# Editing a nanobody against a DUF488 domain-containing protein

The surface that the nanobody covers on this DUF488 domain-containing protein combines a helical face with neighbouring loops. Much of it is charged, with arginines and acidic side chains lying around a smaller nonpolar area.

Target sequence: MEVELQLYTNRYQRFSPDQGAPVRTTVGKPRFPLPYDLAGFARLLAPTYGMLRMQEGPYRHIYLERLEAAGVDLISEQFAEIADAAGSDRLVLLCFCDLNVPPPENWCHRRMFAAWWEDQTGHEVRELDRRRETPAATLF

Starting nanobody (VHH): QVQLVESGGGLVQPGGRLRLSCAASGFKYIISESQWYRQSPGTERELVAAIYSSGSETDYGDSVKGRFTISRDNAKTTVYLEMNSLKPEDTATYYCSAFTYKGWYWGRGTQVTVSS

The two are predicted to dock like this:
């Protein structure tokens, strides 16, 4: 029996436990303490150390090659293991980058993965660190 | 062969309204996000609005919330920006963008001028 897995992306800095199980996708762990425990490490989604200073174009090229080499099936197995261990069907894939900055700095491997996953599987991977409407809408 | 074509820009008085359109053609990959950006001379491009592939999630820059609305047609080939209560500060070149796993695609932009 297979449970429908929901995937999201966010920053370590903006994650809250009500969103789902927090999953590391970065080469290193955060250098600051987290007010939550990571549920796992999606190692197949992590860039390599040698990529960390690349421009977006070369970075995207190498990153996509890595994802295609792993393939959807192996990556799905990695997610299923993390989800089972966490007891959650919602995984939040985390990295550091603030995507609410102007181009050309508004990119990160987590969104490259998200777009690739949707193109391959048809499943949307929503970014949770977006600007939110002010709470004034809740007064109506 | 991939194209994003903006239209609907022009000159309008303060308090006026415009509707921008962005027609997408030639895409072989899912467009995960469609966005409107704007830029005035001497400034950085700023996010105006975004809509995601499902169509149910939208996002807006702080300066346009409540005045601008992003939407998409049922065929998912055209993205719109409804601009109401326009101010001189909204004067800019407006750019449509599309995000796929192969990268970002940009239109050439359309000029919006808000002047009395």
């Amino acid at each position: 029996m297979e449970v429908e897995l929901q995937l999201y992306t966010n920053r370590y800095q903006r994650f809250s436990p009500d969103q789902g199980a927090p999953v590391r996708t970065t080469v290193g762990k955060p250098r600051f303490p987290l007010p939550y425990d990571l549920a796992g490490f999606a190692r197949l989604l992590a860039p390599t150390y040698g990529m960390l200073r690349m421009q977006e174009g070369p970075y995207r090229h190498i990153y996509l090659e890595r994802l295609e080499a792993a393939g959807v099936d192996l990556i799905s197995e990695q997610f299923a293991e993390i989800a089972d261990a966490a007891g959650s069907d919602r995984l939040v894939l985390l990295c550091f980058c603030d995507l609410n900055v102007p181009p050309p700095e508004n990119w990160c491997h987590r969104r490259m993965f998200a777009a690739w996953w949707e193109d391959q599987t048809g499943h949307e991977v929503r970014e949770l660190d977006r600007r939110r409407e002010t709470p004034a809408a809740t007064l109506f | 062969q991939v194209q994003l074509v903006e239209s609907g820009g022009g000159l309008v008085q303060p308090g006026g309204r415009l509707r921008l359109s962005c027609a997408a053609s030639g895409f072989k990959y899912i467009i995960s996000e469609s966005q409107w950006y704007r830029q005035s001379p001497g400034t950085e491009r700023e996010l105006v609005a975004a809509i995601y592939s499902s169509g149910s999630e939208t996002d807006y820059g702080d300066s346009v919330k409540g005045r601008f609305t992003i939407s998409r047609d049922n065929a998912k080939t055209t993205v719109y920006l409804e601009m109401n209560s326009l101010k001189p500060e909204d004067t800019a070149t407006y750019y449509c963008s599309a995000f796929t796993y192969k990268g970002w695609y940009w239109g050439r932009g359309t000029q919006v001028t808000v002047s009395s």

All structures and binding outcomes here were computed, and none was measured. Residues are numbered sequentially along each chain, without an antibody numbering scheme. Every edit was to the nanobody, and each variant was built from and compared with the incumbent, the best design up to that point. The starting design could not be placed on the target with confidence.

## Y101N

With Y101N in CDR3, predicted binding came out weaker than for the starting design. The edit traded a large aromatic ring for a small polar amide. Neither design had a dependable pose, so the loss could not be traced to any contact.

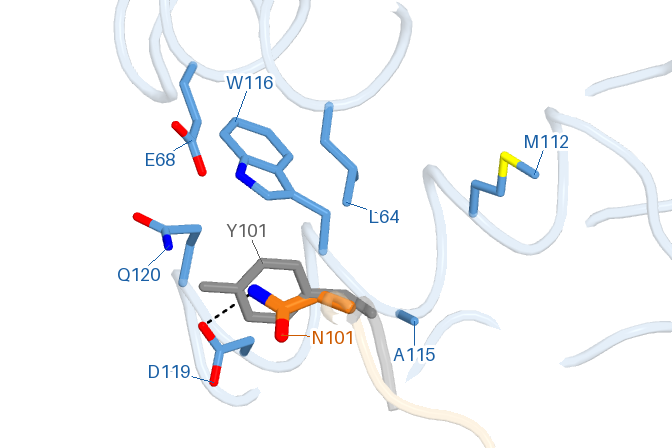
Y101N near target L64, A115, W116 and D119, with the old side chain in gray, the new one in orange and target residues in blue. Only one of the repeated predictions is pictured each time, with dashes for its possible hydrogen bonds; the text goes by what most predictions agree on, which may be fewer bonds.

## S53D/G103I

For S53D/G103I, the computed result was a loss of binding relative to the incumbent. The edits added a negative charge to CDR2 and replaced a flexible CDR3 glycine with a branched side chain. The placement remained uncertain, and the two effects could not be separated.

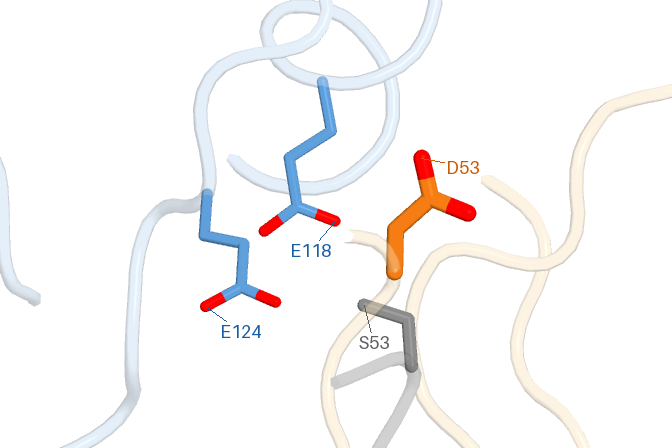
S53D with target E118 and E124.

## I30V/S32G

According to the prediction, I30V/S32G bound the target worse than the incumbent. Both edits trimmed CDR1 side chains, removing a carbon at position 30 and the whole side chain at 32. Again there was no reliable structure to explain the result, and the starting design stayed in place.

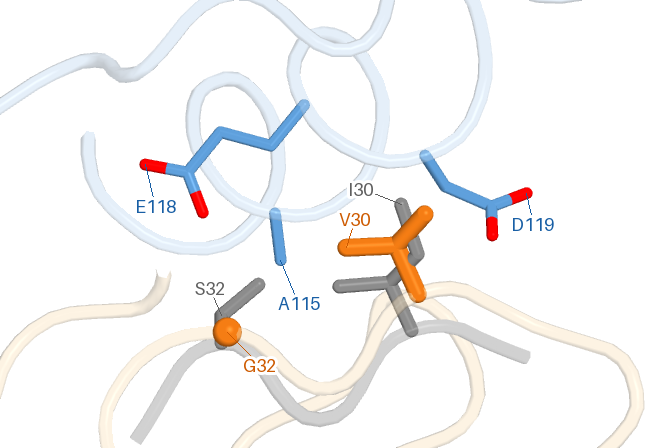
I30V/S32G with target A115, E118 and D119.

## D59A

Predicted binding went up with D59A, at the end of CDR2, and this variant became the incumbent. The nanobody now settled into a pose, with A59 resting against R132 in a target loop.

Removing a carboxylate beside an arginine-rich stretch is not an obvious way to gain affinity. With no trustworthy earlier pose for comparison, the contacts left the cause open.

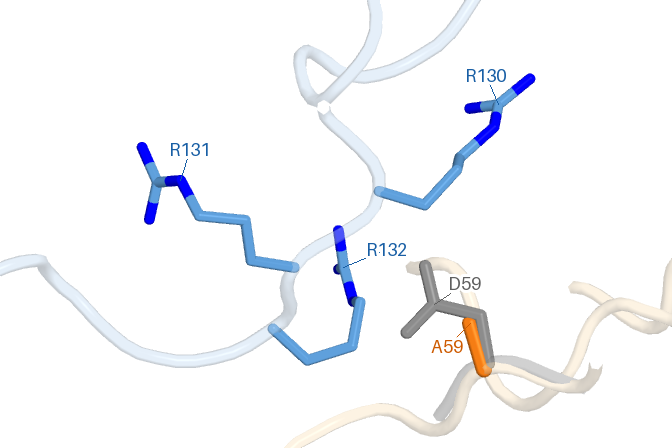
D59A beside target R130, R131 and R132.

## T100S/K102L

In silico, affinity declined steeply with T100S/K102L in CDR3. In the incumbent, T100 had only grazed target A115, and K102 had only grazed target R60. The variant could no longer be placed reliably.

Such light contacts hardly account for so large a loss. Losing threonine's branch or exchanging an exposed lysine for leucine may have changed the shape of the loop.

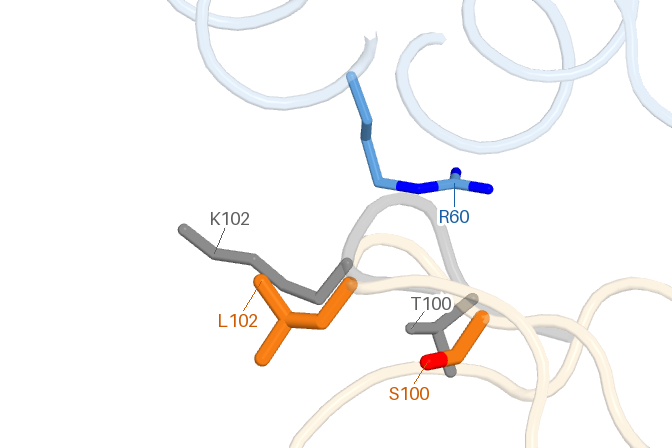
T100S/K102L with target R60.

## Y101R

With Y101R, modelled binding came out weaker than for the incumbent. The CDR3 tyrosine had lain against L64, A115, W116 and D119 on the target's helices, whereas arginine left the pose uncertain.

Arginine might in principle pair with target D119, but the rest of this patch is nonpolar. Together with Y101N, the result suggested that a broad aromatic ring suits it better than a polar or charged group.

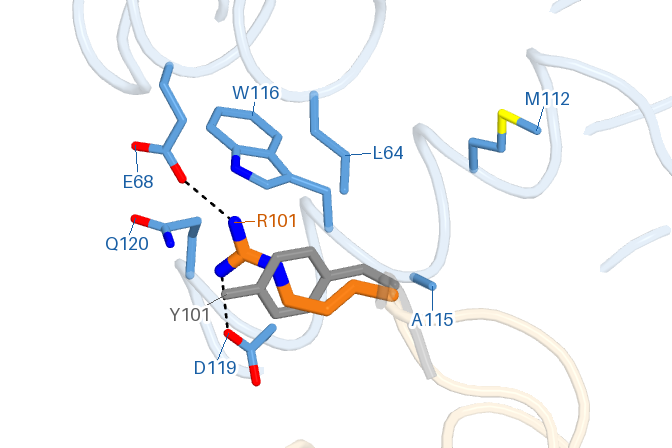
Y101R among target L64, A115, W116 and D119.

## Y52D/F99Y

For Y52D/F99Y, the predicted result was a gain in binding, and both edits were carried forward alongside D59A. In CDR3, Y99 kept the phenylalanine's contacts with target R111 and A115, and its hydroxyl added a hydrogen bond to target R60. Nearby, the nanobody's W104 gained a hydrogen bond to target E56 and contact with target N106.

In CDR2, Y52 had hydrogen-bonded to target R130 and lain against it. D52 gave this up and put a negative charge close to target E124. The contacts thus pointed to F99Y as the helpful edit, although this variant alone could not establish that.

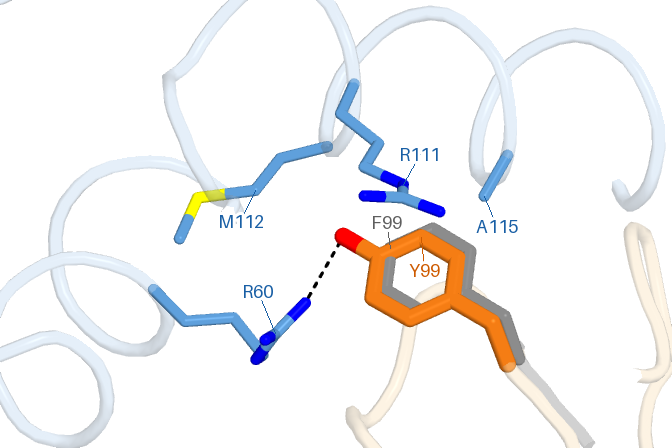
F99Y with target R60, R111, M112 and A115.

## S32T/Y99F

According to the prediction, S32T/Y99F bound far worse than the incumbent, and its placement became unreliable. Y99F removed the hydroxyl that had reached target R60. S32T added a methyl group in CDR1, where serine already sat against target A115. A lost hydrogen bond, crowding against the helix, or both could have been responsible.

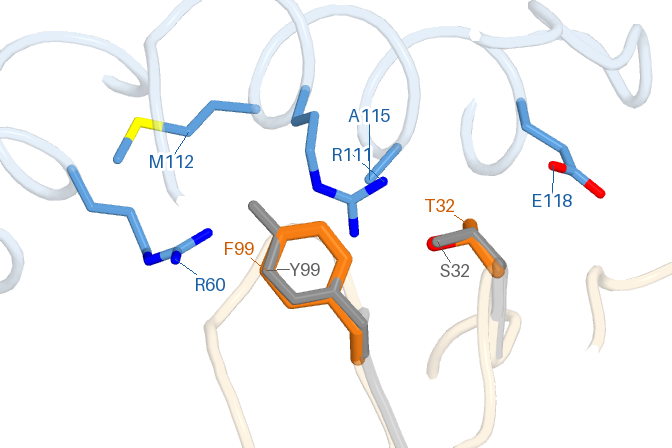
S32T/Y99F with target R60, R111, A115 and E118.

## I30V/Y99F

Predicted binding fell sharply with I30V/Y99F, which also lacked a dependable pose. In CDR1, I30 had rested against target E118 and D119 while its backbone hydrogen-bonded to D119. Valine can make the same backbone bond but has less reach.

This variant and the previous one both removed the Y99 hydroxyl, making it the likely common cause. However, each CDR1 position had also been edited in the weaker I30V/S32G variant, so those edits may have contributed.

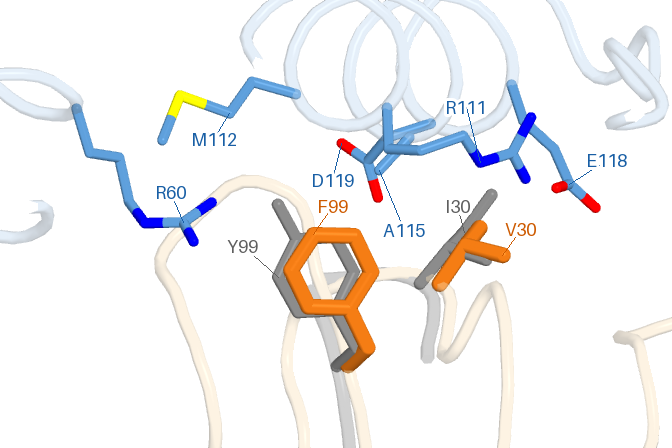
I30V/Y99F with target R60, R111, A115, E118 and D119.

## Y101W/K102G

In silico, the affinity of Y101W/K102G declined far below the incumbent's. W101 kept the tyrosine's contacts with target L64, A115, W116 and D119, and even added a hydrogen bond to D119. G102, like the lysine before it, only brushed target R60.

The contacts did not explain the loss. The larger ring may have fitted awkwardly, or glycine may have loosened CDR3. An extra hydrogen bond was evidently no guarantee of a better design.

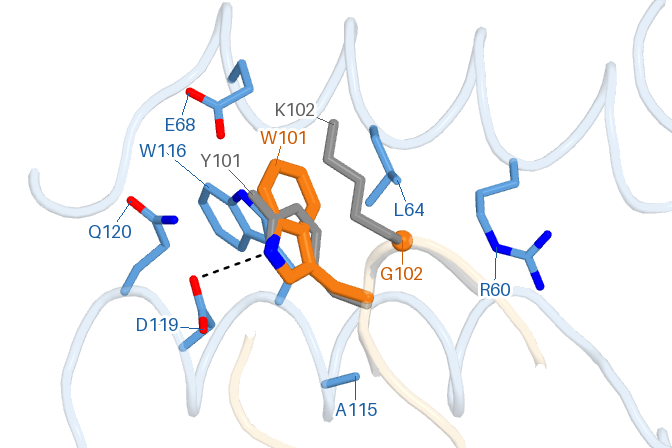
Y101W/K102G with target R60, L64, A115, W116 and D119.

## S53I/G55H

With S53I/G55H in CDR2, computed binding came out weaker than for the incumbent. S53 had hydrogen-bonded to target E118, whereas isoleucine only skimmed target E118 and E124. The nanobody's I30 also lost its contact with E118. Position 55 made no consistent contact as either residue.

A nonpolar side chain is a poor partner for carboxylates, so S53I was the likelier cause, though replacing glycine could also have altered the loop.

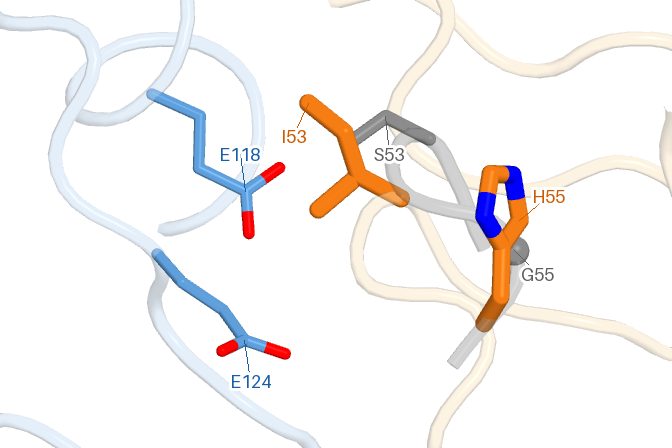
S53I/G55H with target E118 and E124.

## G55S/Y101T

For G55S/Y101T, the modelled result was a large loss of binding, with no reliable pose. G55 in CDR2 had had no lasting contact to lose, while Y101 had covered target L64, A115, W116 and D119. Threonine is probably too small to span that patch, in keeping with the earlier losses when the ring was removed. A contribution from G55S could not be excluded.

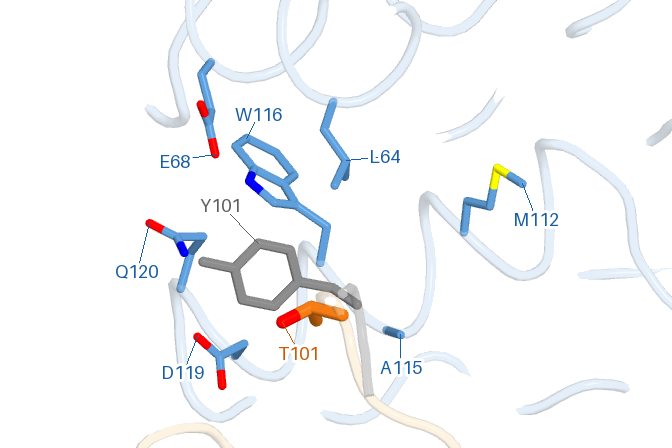
Y101T, with the variant laid onto the earlier design's pose, near target L64, A115, W116 and D119.

## D52Y/A59D

According to the prediction, D52Y/A59D bound better than the incumbent, which it replaced. Both edits restored starting residues in CDR2. Y52 removed the charge that D52 had held near target E124, and regained its hydrogen bond and close contact with target R130. A59 had by then been resting on R130, while D59 lay against target R131 and hydrogen-bonded to its backbone.

The gain came despite some apparent costs. The nanobody's E33 lost a salt bridge with target R130, its W104 left target N106, and its E57 came close to the like-charged target E124.

The new incumbent differed from the start only by F99Y, which isolated that edit as beneficial. D59A had helped in the starting background but was not needed here.

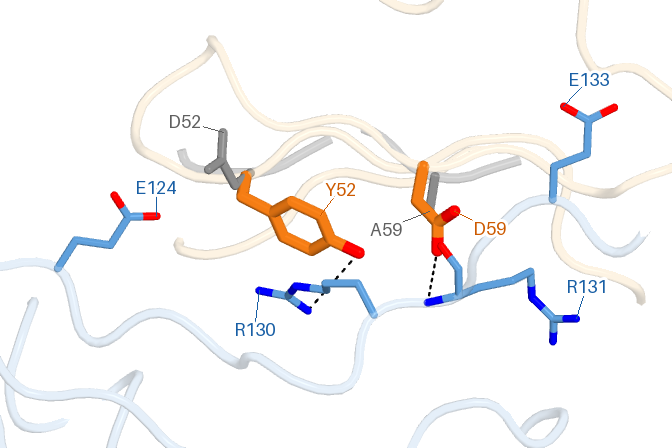
D52Y/A59D with target E124, R130, R131 and E133.

## D59S/Y99R

Predicted binding dropped heavily with D59S/Y99R. S59 lost the aspartate's hold on target R131 and only grazed target R130. R99 gave up the tyrosine's contacts with target R60, R111 and A115. It hydrogen-bonded instead to the backbone of target N106, with its positive charge close to R130.

The nanobody's W104 shifted from target R111 to N106. Its S54 gained a backbone hydrogen bond to target E124, and its E57 was no longer close to that glutamate. Arginine among target arginines was a plausible liability, but the loss belonged to both edits together.

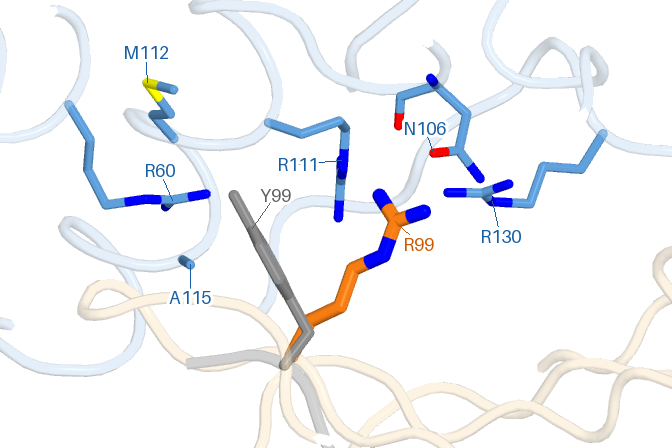
Y99R with target R60, N106, R111, A115 and R130.

## E33W/E57D

In silico, affinity declined markedly with E33W/E57D. In CDR1, E33 had formed a salt bridge with target R111, whereas tryptophan made only glancing contact with target L99. In CDR2, D57 looked well suited: it kept the glutamate's salt bridge with target R126, added one with R130, and avoided the repulsion from E124.

Elsewhere, the nanobody's Y52 lost its hydrogen bond to target R130, and its W104 lost contact with target R111. Leaving R111 without its acidic partner was a likely cost, and D57 may also have competed with Y52 for R130.

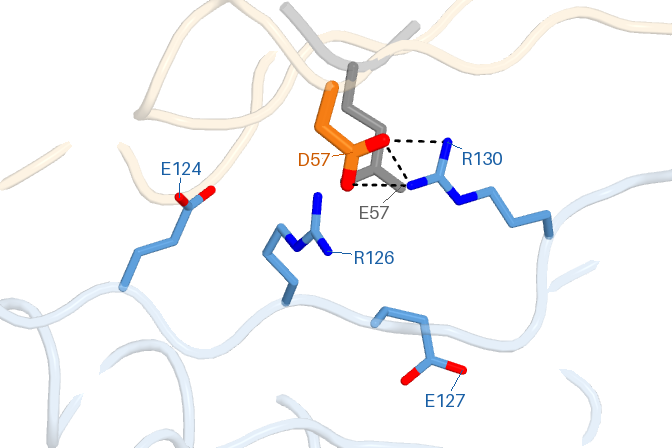
E57D with target E124, R126, E127 and R130.

## S53A/D59E

With S53A/D59E in CDR2, predicted binding came out weaker than for the incumbent. S53 had hydrogen-bonded to target E118 and E124, but alanine, lacking the hydroxyl, merely brushed E118. E59 kept the negative charge yet lost the hydrogen bond to the backbone of target R131, making only faint contact with it and with target N100. Either loss could have mattered, and the second suggested that side-chain length counted as well as charge.

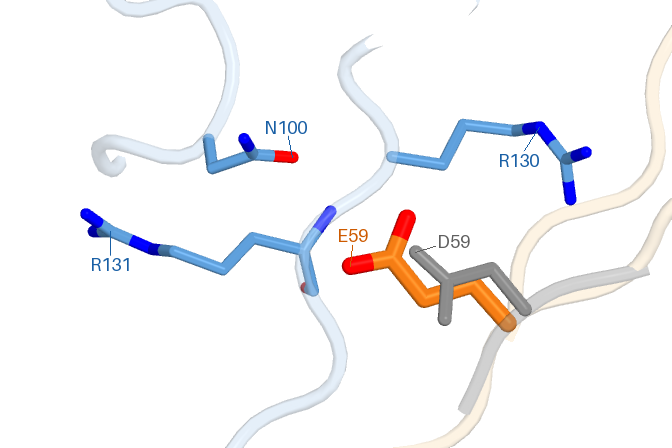
D59E with target N100, R130 and R131.

## The final design

The best design overall was the one produced by D52Y/A59D, whose only net edit was F99Y. It was predicted to bind far better than the start, with moderate confidence in the modelled interface.

Final nanobody: QVQLVESGGGLVQPGGRLRLSCAASGFKYIISESQWYRQSPGTERELVAAIYSSGSETDYGDSVKGRFTISRDNAKTTVYLEMNSLKPEDTATYYCSAYTYKGWYWGRGTQVTVSS

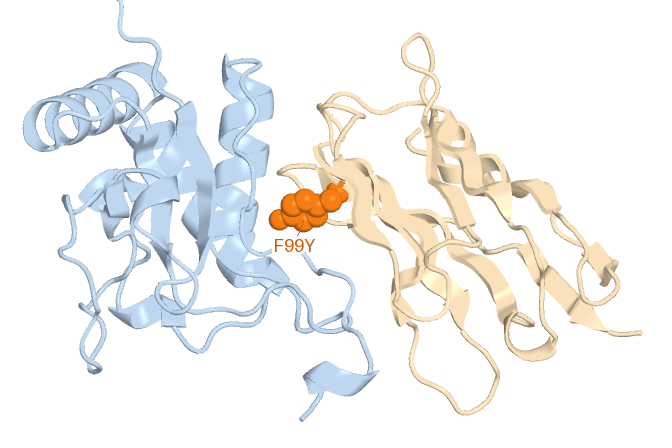
The final complex, with the target in pale blue, the nanobody in pale orange and the side chain changed by F99Y as orange spheres.

## What the predictions favor on this target

The best-supported preferences were for two CDR3 tyrosines. Y99 laid its ring against target R111 and A115 and reached target R60 with its hydroxyl. Y101 covered target L64, A115, W116 and D119, and its backbone also hydrogen-bonded to R60. Every variant that replaced either tyrosine was predicted to bind worse, including the one with tryptophan at 101.

Support for the other positions came mostly from paired edits. In CDR1, the predictions favored I30 against target E118 and D119, a small S32 against A115, and an acidic E33 opposite R111. In CDR2, they favored Y52 against target R130, the S53 hydroxyl between E118 and E124, and E57 opposite R126. The short acidic D59 suited target R131 once Y52 and Y99 were present, although alanine had done better in the starting background.

Several contacts came from positions that were never edited. The nanobody's W104 met target E56 and R111, its Y29 met D119, and its framework residues Y37 and W106 met P103, with K65 against E133.

The predictions argued against an acidic or nonpolar residue at 53, a positive charge at 99, and small or charged residues at 101. They also advised caution at positions 100, 102 and 55, where every variant lost ground even though the original residues made little or no contact.